Reading mutations in a minibinder against peptide deformylase

The target is peptide deformylase from Rickettsia canadensis.

Target sequence: MSILPIVTAPDERLKQKSHRVLEVTDQTRKFMDDMLKTMYHEDAAGLAAVQVGILKRILVIDIKDHDPVERPKDFYPLFIVNPDIIDKSEELVTANEGCISVPRQRVEVARPESIKIKYLDYHNKQQELEANDWLARVIQHEYDHLEGKLMIDYLSSLKRDVVLRKLKKLKNNIV

Starting binder sequence: SVSERLAQFSPSNLRMMRRYLLKMAERALRHAKTEEERRAALEALNVTEESLLAAAEFLDRFGFNL

Predicted starting complex, target first:
């Protein structure tokens, strides 16, 4: 298992739509294990494959320590392949978001309070999940990455451009 | 101060943090096995400015690393 390099804005890969995976194989599982280790190393709640440079529709999520909902044993970590958001609440909640691919930036983002998703799990089995609160927010944040969308895309174009200039400066200072 | 630091967050953000703290305290109370755990959970139901700021710091890390 290895720690994978993080892709940061303004890298163009973060703007690209990720491709569906045919099926979850042993090679897919090994990659997802590396994503999970990378996510924990970065102290992140979730990670999308594009954030480590791979344009596949794969997410890993673990909010076990911060999830108020009772979950089955071994519910976390979540391995989510080819997610489809099939329902969203009308109620929106606004919260501050940050992202390891957009360092030192925080953005208030309004998102549906709850969602329902379909996906393939670690074992290539079809699953459905109804999520609310923090889990719903984390899933939607990571799902946006698969669509080539960053949290800063919720800002006005002027504010987004300011952030991108800051990120370009930061990247130039980190050779 | 705690109050000045809290004022930097939007009202909507603070409502979400308070809801989160209350839900976690309620869960902790349901699962408390010792008197110490029960007392801690009951105290957590009384959301203070300090505990709300700690949740704000959690959201900063959580949101920073979503």
């Amino acid at each position: 298992m290895s720690i994978l390099p993080i892709v940061t804005a303004p890298d163009e890969r973060l703007k690209q739509k990720s491709h569906r995976v045919l099926e979850v194989t042993d090679q897919t599982r090994k990659f997802m294990d590396d994503m999970l280790k990378t996510m924990y190393h970065e102290d992140a709640a979730g990670l999308a494959a594009v954030q480590v440079g791979i344009l596949k529709r794969i997410l890993v999520i673990d909010i076990k320590d911060h999830d108020p909902v009772e979950r089955p044993k071994d519910f976390y970590p979540l391995f989510i392949v080819n997610p489809d958001i099939i329902d969203k609440s009308e109620e929106l909640v606004t919260a501050n978001e940050g992202c390891i691919s957009v360092p030192r930036q925080r953005v208030e983002v309004a998102r549906p309070e709850s969602i329902k998703i379909k996906y393939l799990d670690y074992h290539n089995k079809q699953q459905e999940l109804e999520a609310n609160d923090w889990l719903a927010r984390v899933i939607q944040h990571e799902y946006d990455h698969l669509e080539g969308k960053l949290m800063i895309d919720y800002l006005s174009s002027l504010k987004r451009d300011v952030v991108l200039r800051k990120l370009k400066k930061l990247k130039n200072n980190i050779v | 101060s705690v109050s000045e630091r809290l004022a930097q967050f939007s009202p909507s953000n603070l409502r979400m943090m308070r809801r989160y703290l209350l839900k976690m305290a309620e869960r902790a109370l349901r699962h408390a096995k010792t008197e110490e755990e029960r007392r801690a959970a009951l105290e957590a139901l009384n959301v203070t400015e300090e505990s709300l700021l700690a949740a704000a710091e959690f959201l900063d890390r959580f949101g920073f690393n979503l």

Every structure and binding outcome here comes from a computed prediction of the interface, not from a measurement.

Q: What is the likely effect of making F58E, L59H and F64R in the starting binder?

A: Likely no real change in predicted binding, so the starting binder remains the reference, the best design so far. Hydrophobic side chains on its fourth helix become polar or charged, but neither version can be placed reliably on the target, so contacts offer no explanation.

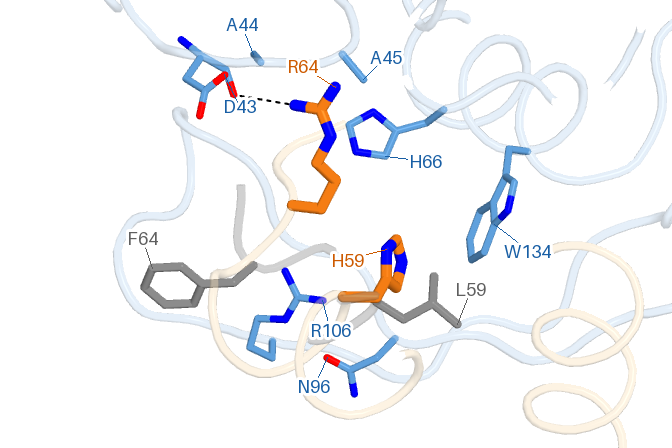
Binder mutations F64R and L59H near target Asp43, His66, Arg106 and Trp134, with the old binder laid onto the new pose, old side chains gray, new ones orange and target residues blue. Throughout, dashed lines are the polar contacts of just the one model drawn; the text follows the consensus of the predictions, so the two can differ.

Q: If Y20T and G63D were made, would you expect a stronger or weaker binder?

A: Neither; the prediction is comparable to before, and the reference stays. The binder's second helix loses an aromatic ring and its fourth trades a glycine for an acid, but its position on the target remains uncertain.

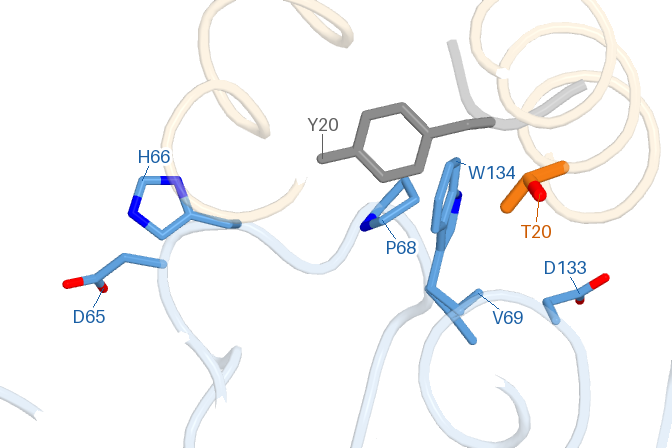
Binder mutation Y20T, with target His66, Pro68 and Trp134.

Q: Rate K23N with N65L for predicted binding: helps, hurts, or neutral?

A: Hurts, by the prediction, and the pair is dropped. The binder loses a positive charge on its second helix and gains a hydrophobic side chain in its C-terminal tail. There is no dependable structure to explain the loss.

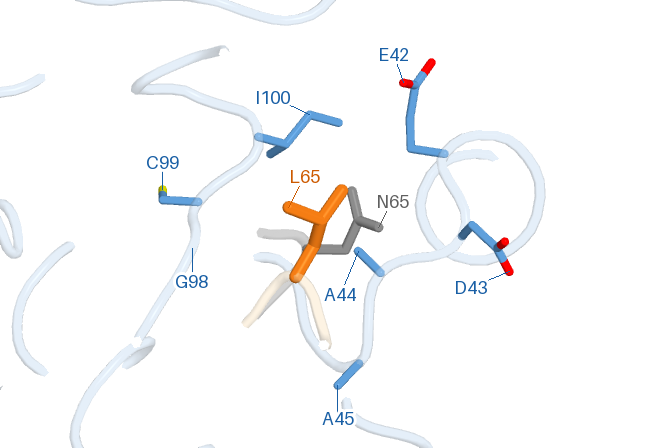
Binder mutation N65L, with target Asp43, Ala44, Ala45 and Ile100.

Q: Can I order N65M without expecting to lose binding?

A: Yes, predicted binding improves slightly, and this mutant becomes the reference. The binder now settles into a defined position, with its Met65 against target Asp43 and Ala44 and a backbone hydrogen bond to target Ala45. The flexible methionine may adapt well to this target loop.

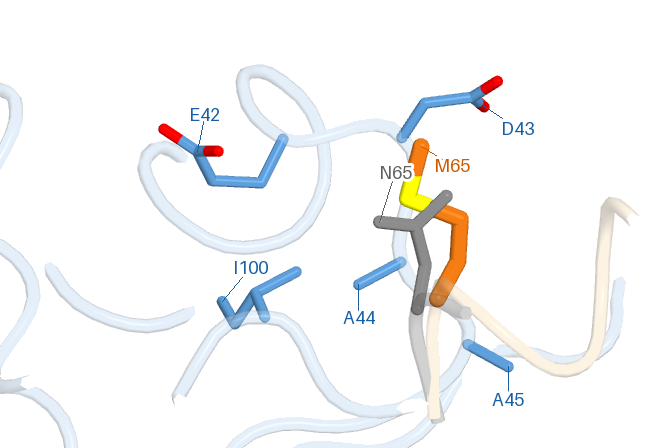
Binder mutation N65M, with target Asp43, Ala44 and Ala45.

Q: Sort F64E into one of three predicted bins: stronger binder, weaker binder, or no change.

A: No change is predicted, so the reference holds. Binder Phe64 lies against target Gly98 and Arg106. Glutamate gives up the Gly98 contact but forms a salt bridge to Arg106, perhaps an even trade. Both residues make a backbone hydrogen bond to target Cys99.

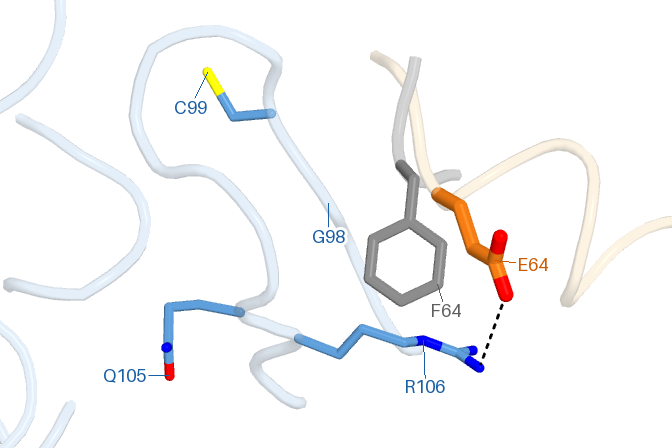
Binder mutation F64E, with target Gly98, Cys99 and Arg106.

Q: Do R19Y, F58Q and F62N bring about stronger predicted binding than the reference has?

A: No, predicted binding weakens. In the reference, binder Arg19 forms salt bridges with target Glu91 and Asp133, binder Phe58 touches target His66, and binder Phe62 nestles among target Ala45, Ile63, His66 and Trp134. The mutant has no reliable placement, and losing the charge or either ring could be responsible.

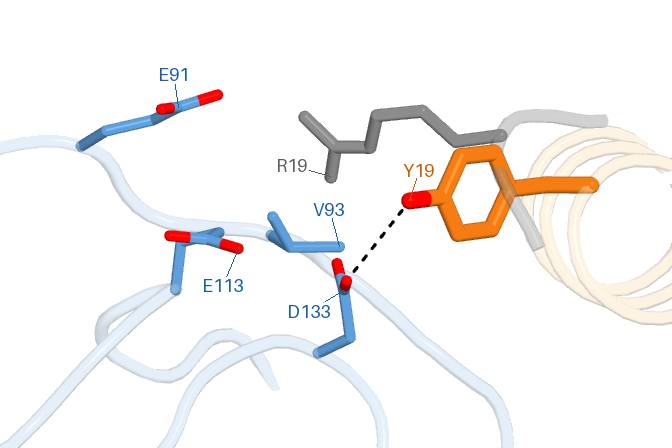
Binder mutation R19Y, with target Glu91, Val93, Glu113 and Asp133.

Q: What is the likely effect of H31T, F62Y and M65Q?

A: Likely a loss in predicted binding. Binder His31 hydrogen-bonds to target Glu70, which a threonine may not reach. Tyrosine adds a hydroxyl to the largely hydrophobic site of binder Phe62, and glutamine makes binder position 65 more polar. The mutant's placement is uncertain, and these effects cannot be separated.

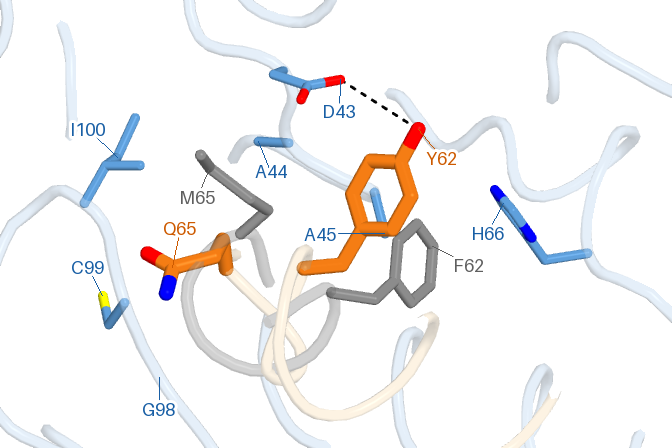
Binder mutations M65Q and F62Y, with target Asp43, Ala44, Ala45 and His66.

Q: If D60E and F64R were made, would you expect a stronger or weaker binder?

A: Probably weaker, though the prediction leaves some doubt. Binder Asp60 hydrogen-bonds to target Asn96 and pairs with target Arg106, on which binder Phe64 also rests. A longer acid and a new positive charge might together disturb that arrangement, but the mutant gives no trustworthy structure to check.

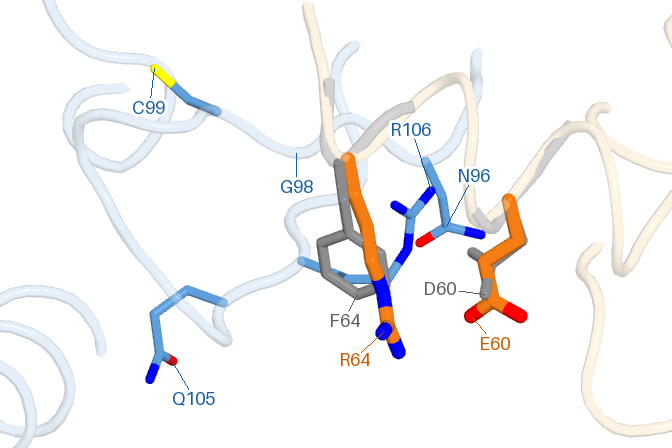
Binder mutations F64R and D60E, with target Asn96, Cys99 and Arg106.

Q: Rate L66N for predicted binding: helps, hurts, or neutral?

A: Hurts, and the modelled binder loses its defined position. Leu66, the binder's last residue, sits among target Glu97, Trp134, Val138 and His141, with a backbone hydrogen bond to target Gly98. Asparagine is similar in size but polar, so this lone mutation suggests that the pocket favors a hydrophobic side chain.

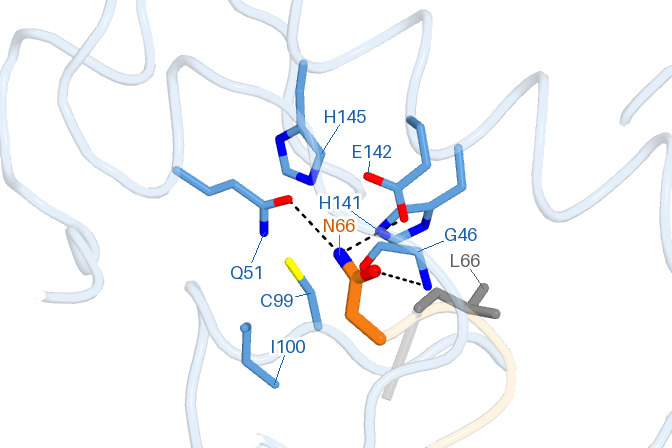
Binder mutation L66N, with target Gly46, Cys99, His141 and Glu142.

Q: Can I order M24Y with M65I without expecting to lose binding?

A: No, predicted binding drops. Binder Met24 leans on target Pro68, and binder Met65 on target Asp43 and Ala44. A bulky tyrosine or a branched isoleucine may fit these loops less easily than methionine, although the mutant cannot be placed well enough to tell.

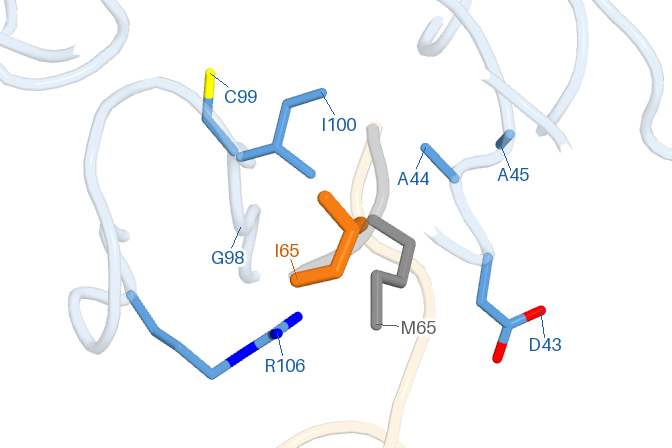
Binder mutation M65I, with target Asp43, Ala44, Ala45 and Ile100.

Q: Sort F64Q with M65N by prediction: stronger binder, weaker binder, or no change.

A: A far stronger binder is predicted, and it becomes the reference. Binder Gln64 keeps the backbone bond to target Cys99 but sheds the ring's contacts with target Gly98 and Arg106. Binder Asn65 still meets target Ala44 and Ala45, and now touches target Ile100 and hydrogen-bonds to the backbone of target Glu42. Because M65N restores the starting residue, this mutant differs from the start only by F64Q, so glutamine is favored over phenylalanine when binder Asn65 is present.

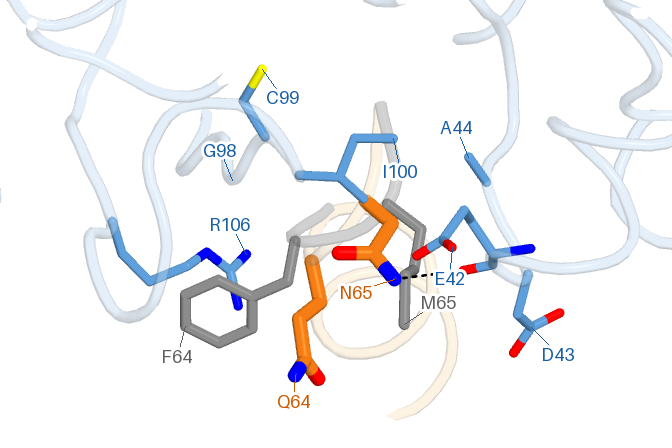
Binder mutations M65N and F64Q, with target Glu42, Ala44, Cys99 and Ile100.

Q: Do D60E and L66I bring about stronger predicted binding than the reference has?

A: No, predicted binding weakens greatly. Binder Glu60 reaches target Asn96 but lacks the salt bridge that aspartate makes with target Arg106. Binder Ile66 stays in the pocket and touches target Val138, yet loses target Trp134 and the backbone bond to target Gly46. Both mutations preserve chemical character, which suggests that shape matters at one or both sites.

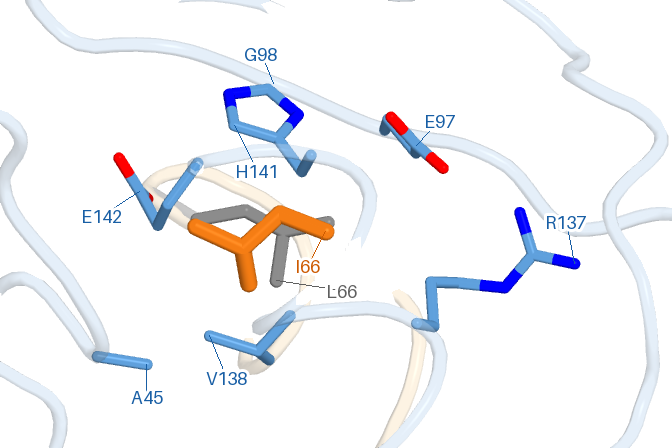
Binder mutation L66I, with target Glu97, Arg137, Val138 and His141.

Q: What is the likely effect of M17L with Y20N?

A: Likely a large loss in predicted binding. On the binder's second helix, Met17 contacts target Trp134 and Tyr20 lies against target Pro68. The mutant no longer docks in a dependable way. Aromatic rings pair well with proline, so losing the tyrosine is a plausible cause, but M17L may contribute.

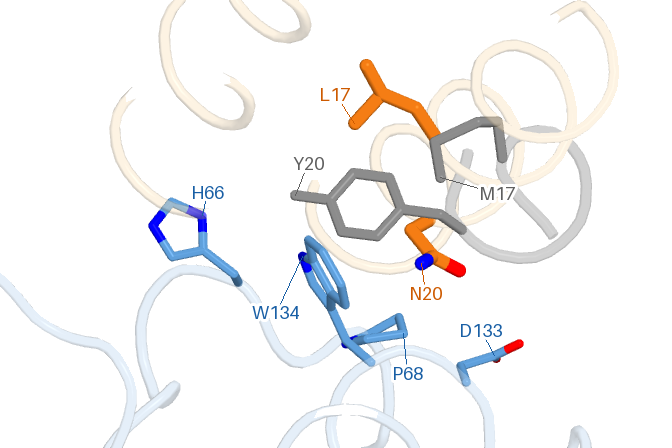
Binder mutations Y20N and M17L, with target His66, Pro68, Asp133 and Trp134.

Q: If L59Q were made, would you expect a stronger or weaker binder?

A: Neither; predicted binding is comparable, and the reference keeps Leu59. Glutamine touches target His66 and Trp134 as leucine does, and adds a hydrogen bond to Trp134. That bond may only repay the cost of taking a polar group out of water.

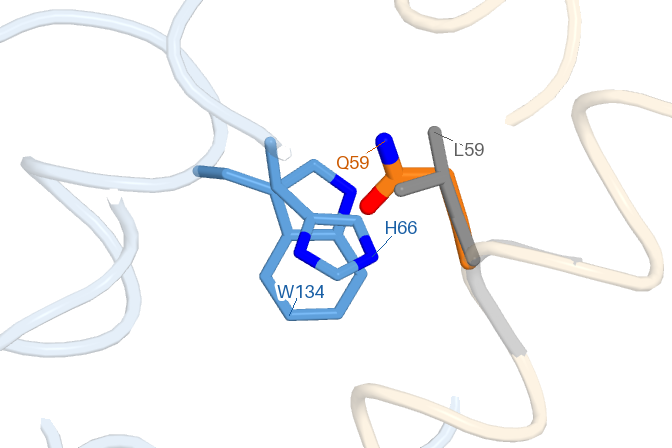
Binder mutation L59Q, with target His66 and Trp134.

Q: Rate N13F, F58E and Q64R together for predicted binding: helps, hurts, or neutral?

A: Helps, by the prediction, and all three pass into the new reference. Binder Arg64 adds a salt bridge to target Asp43 while keeping the backbone bond to target Cys99. Binder Glu58 hydrogen-bonds to target His66 in place of a ring contact, and binder Phe13 offers target Ala95 a more hydrophobic partner than asparagine. No single mutation can take the credit. F58E and F64R make no real difference alongside L59H in the starting binder, so context appears to matter.

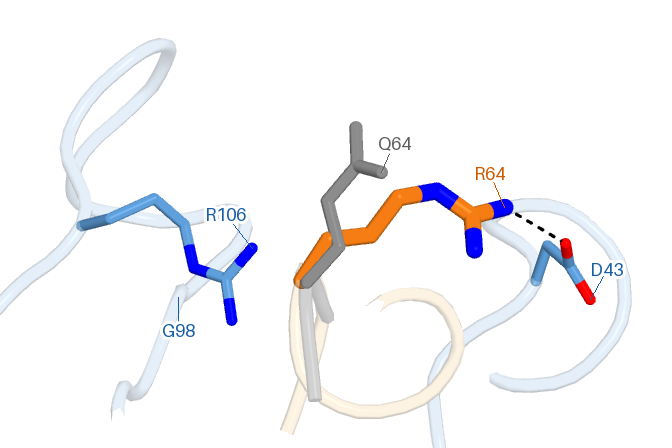
Binder mutation Q64R, with target Asp43, Gly98 and Arg106.

Q: Can I order R64W, N65T and L66V without expecting to lose binding?

A: No, predicted binding drops sharply. Binder Trp64 rests on target Gly98 and Arg106 but cannot form the salt bridge to target Asp43. Binder Thr65 shifts its hydrogen bond from the backbone of target Glu42 to that of Asp43 and leaves target Ile100. Binder Val66 reaches only target His141, suggesting that it is too short for the pocket.

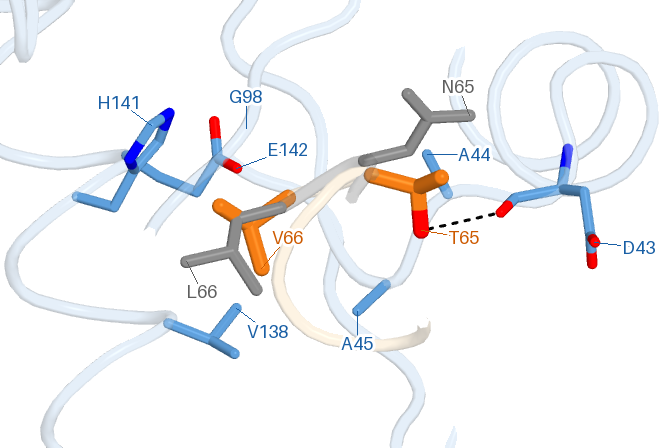
Binder mutations L66V and N65T, with target Asp43, Ala44, Val138 and His141.

Q: Sort R19N, L59W and F62W together by prediction: stronger binder, weaker binder, or no change.

A: A weaker binder is predicted. At binder position 19, asparagine loses the salt bridge to target Asp133 and finds no lasting partner. Both tryptophans keep their predecessors' contacts, and binder Trp62 also reaches target Val138 and hydrogen-bonds to target His66. The lost charge may outweigh these additions, or the larger rings may crowd the site.

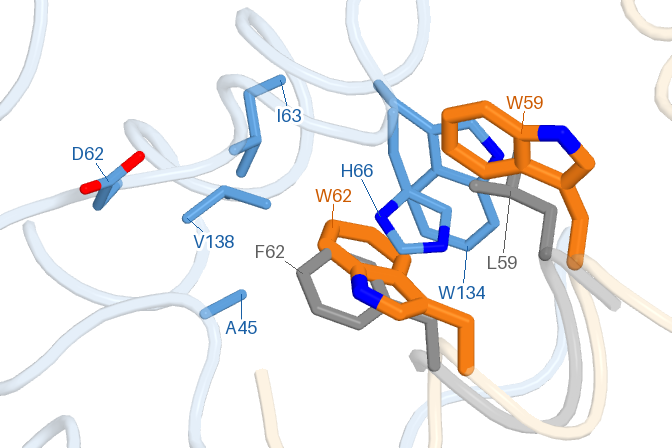
Binder mutations F62W and L59W, with target Ile63, His66, Trp134 and Val138.

Q: Do M24I and L66H bring about stronger predicted binding than the reference has?

A: No, predicted binding weakens. Binder Ile24 touches target Pro68 just as methionine does. The binder's new histidine occupies the terminal pocket but loses target Arg137 and the backbone bond to target Gly46. Binder Arg64 and Asn65 also lose their links to target Asp43 and Glu42, respectively, so the histidine may unsettle the whole tail.

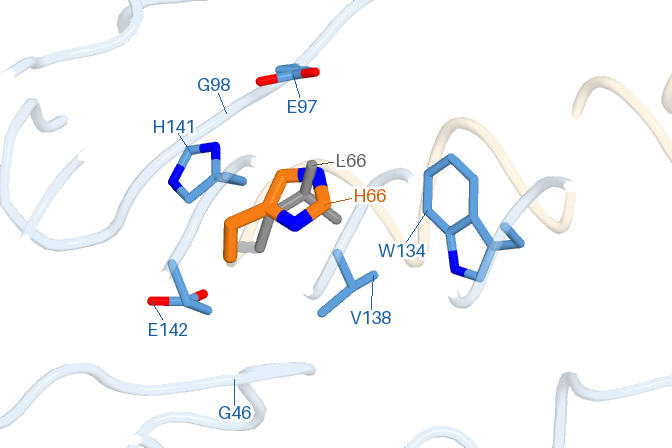
Binder mutation L66H, with target Gly46, Glu97, Trp134 and His141.

Q: What is the likely effect of K23R with A54E?

A: Likely no real change in predicted binding, so the reference stands. Binder Arg23 keeps lysine's contact with target Pro68 and adds a salt bridge to target Asp133, while binder position 54 makes no lasting contact in either form. The bridge may add little because binder Arg19 already pairs with that aspartate.

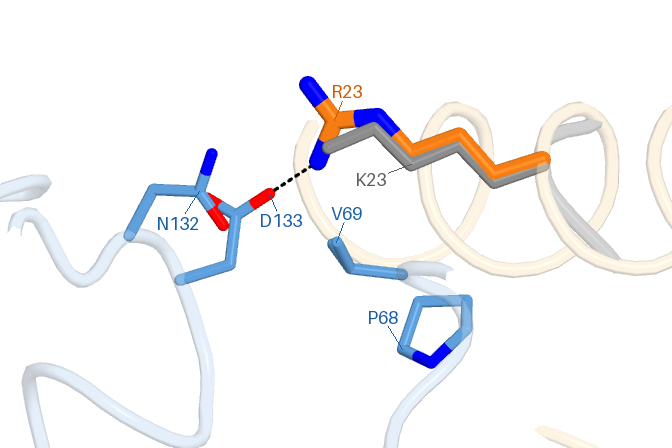
Binder mutation K23R, with target Pro68 and Asp133.

The best design overall carries N13F, F58E and F64R relative to the start, and it is predicted to bind far better, with a well-defined interface.

Final binder sequence: SVSERLAQFSPSFLRMMRRYLLKMAERALRHAKTEEERRAALEALNVTEESLLAAAEELDRFGRNL

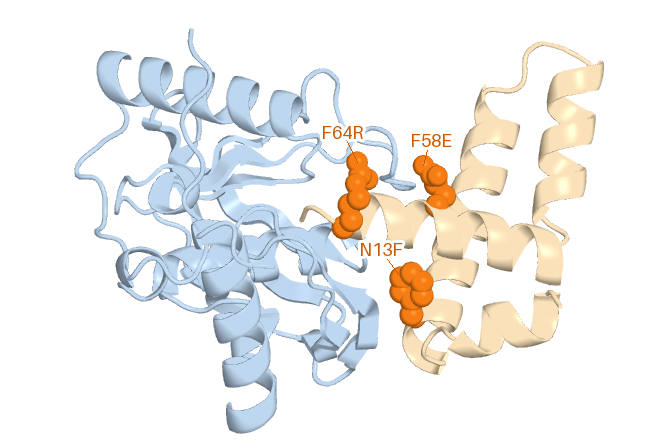
The whole final complex, with the target pale blue, the binder pale orange and the side chains that differ from the start as orange spheres.

The predictions favor a binder whose C-terminal residues, 63 to 66, make backbone hydrogen bonds with target Ala45, Gly46, Gly98 and Cys99. Leucine is preferred at binder position 66, against target Glu97, Trp134, Arg137 and His141. Asparagine there is worse on its own, and mutants carrying isoleucine, valine or histidine alongside other mutations also fall behind. At binder positions 64 and 65, the favored pairing is glutamine or arginine followed by asparagine, with arginine able to reach target Asp43. An aromatic ring at binder position 64 appears best avoided beside that asparagine.

Along the binder's helices, the predictions favor keeping Phe62 against target Ile63, His66 and Trp134, Tyr20 on target Pro68, Asp60 paired with target Arg106, and Arg19 paired with target Asp133. The best design also sets binder Phe13 on target Ala95 and binder Glu58 beside target His66. All of these helical preferences rest on combined mutations and are less certain. Glutamine at binder position 59 and arginine at 23 are tolerated, but their extra polar contacts bring no predicted gain, so a new hydrogen bond or salt bridge is not by itself a reason to expect tighter binding.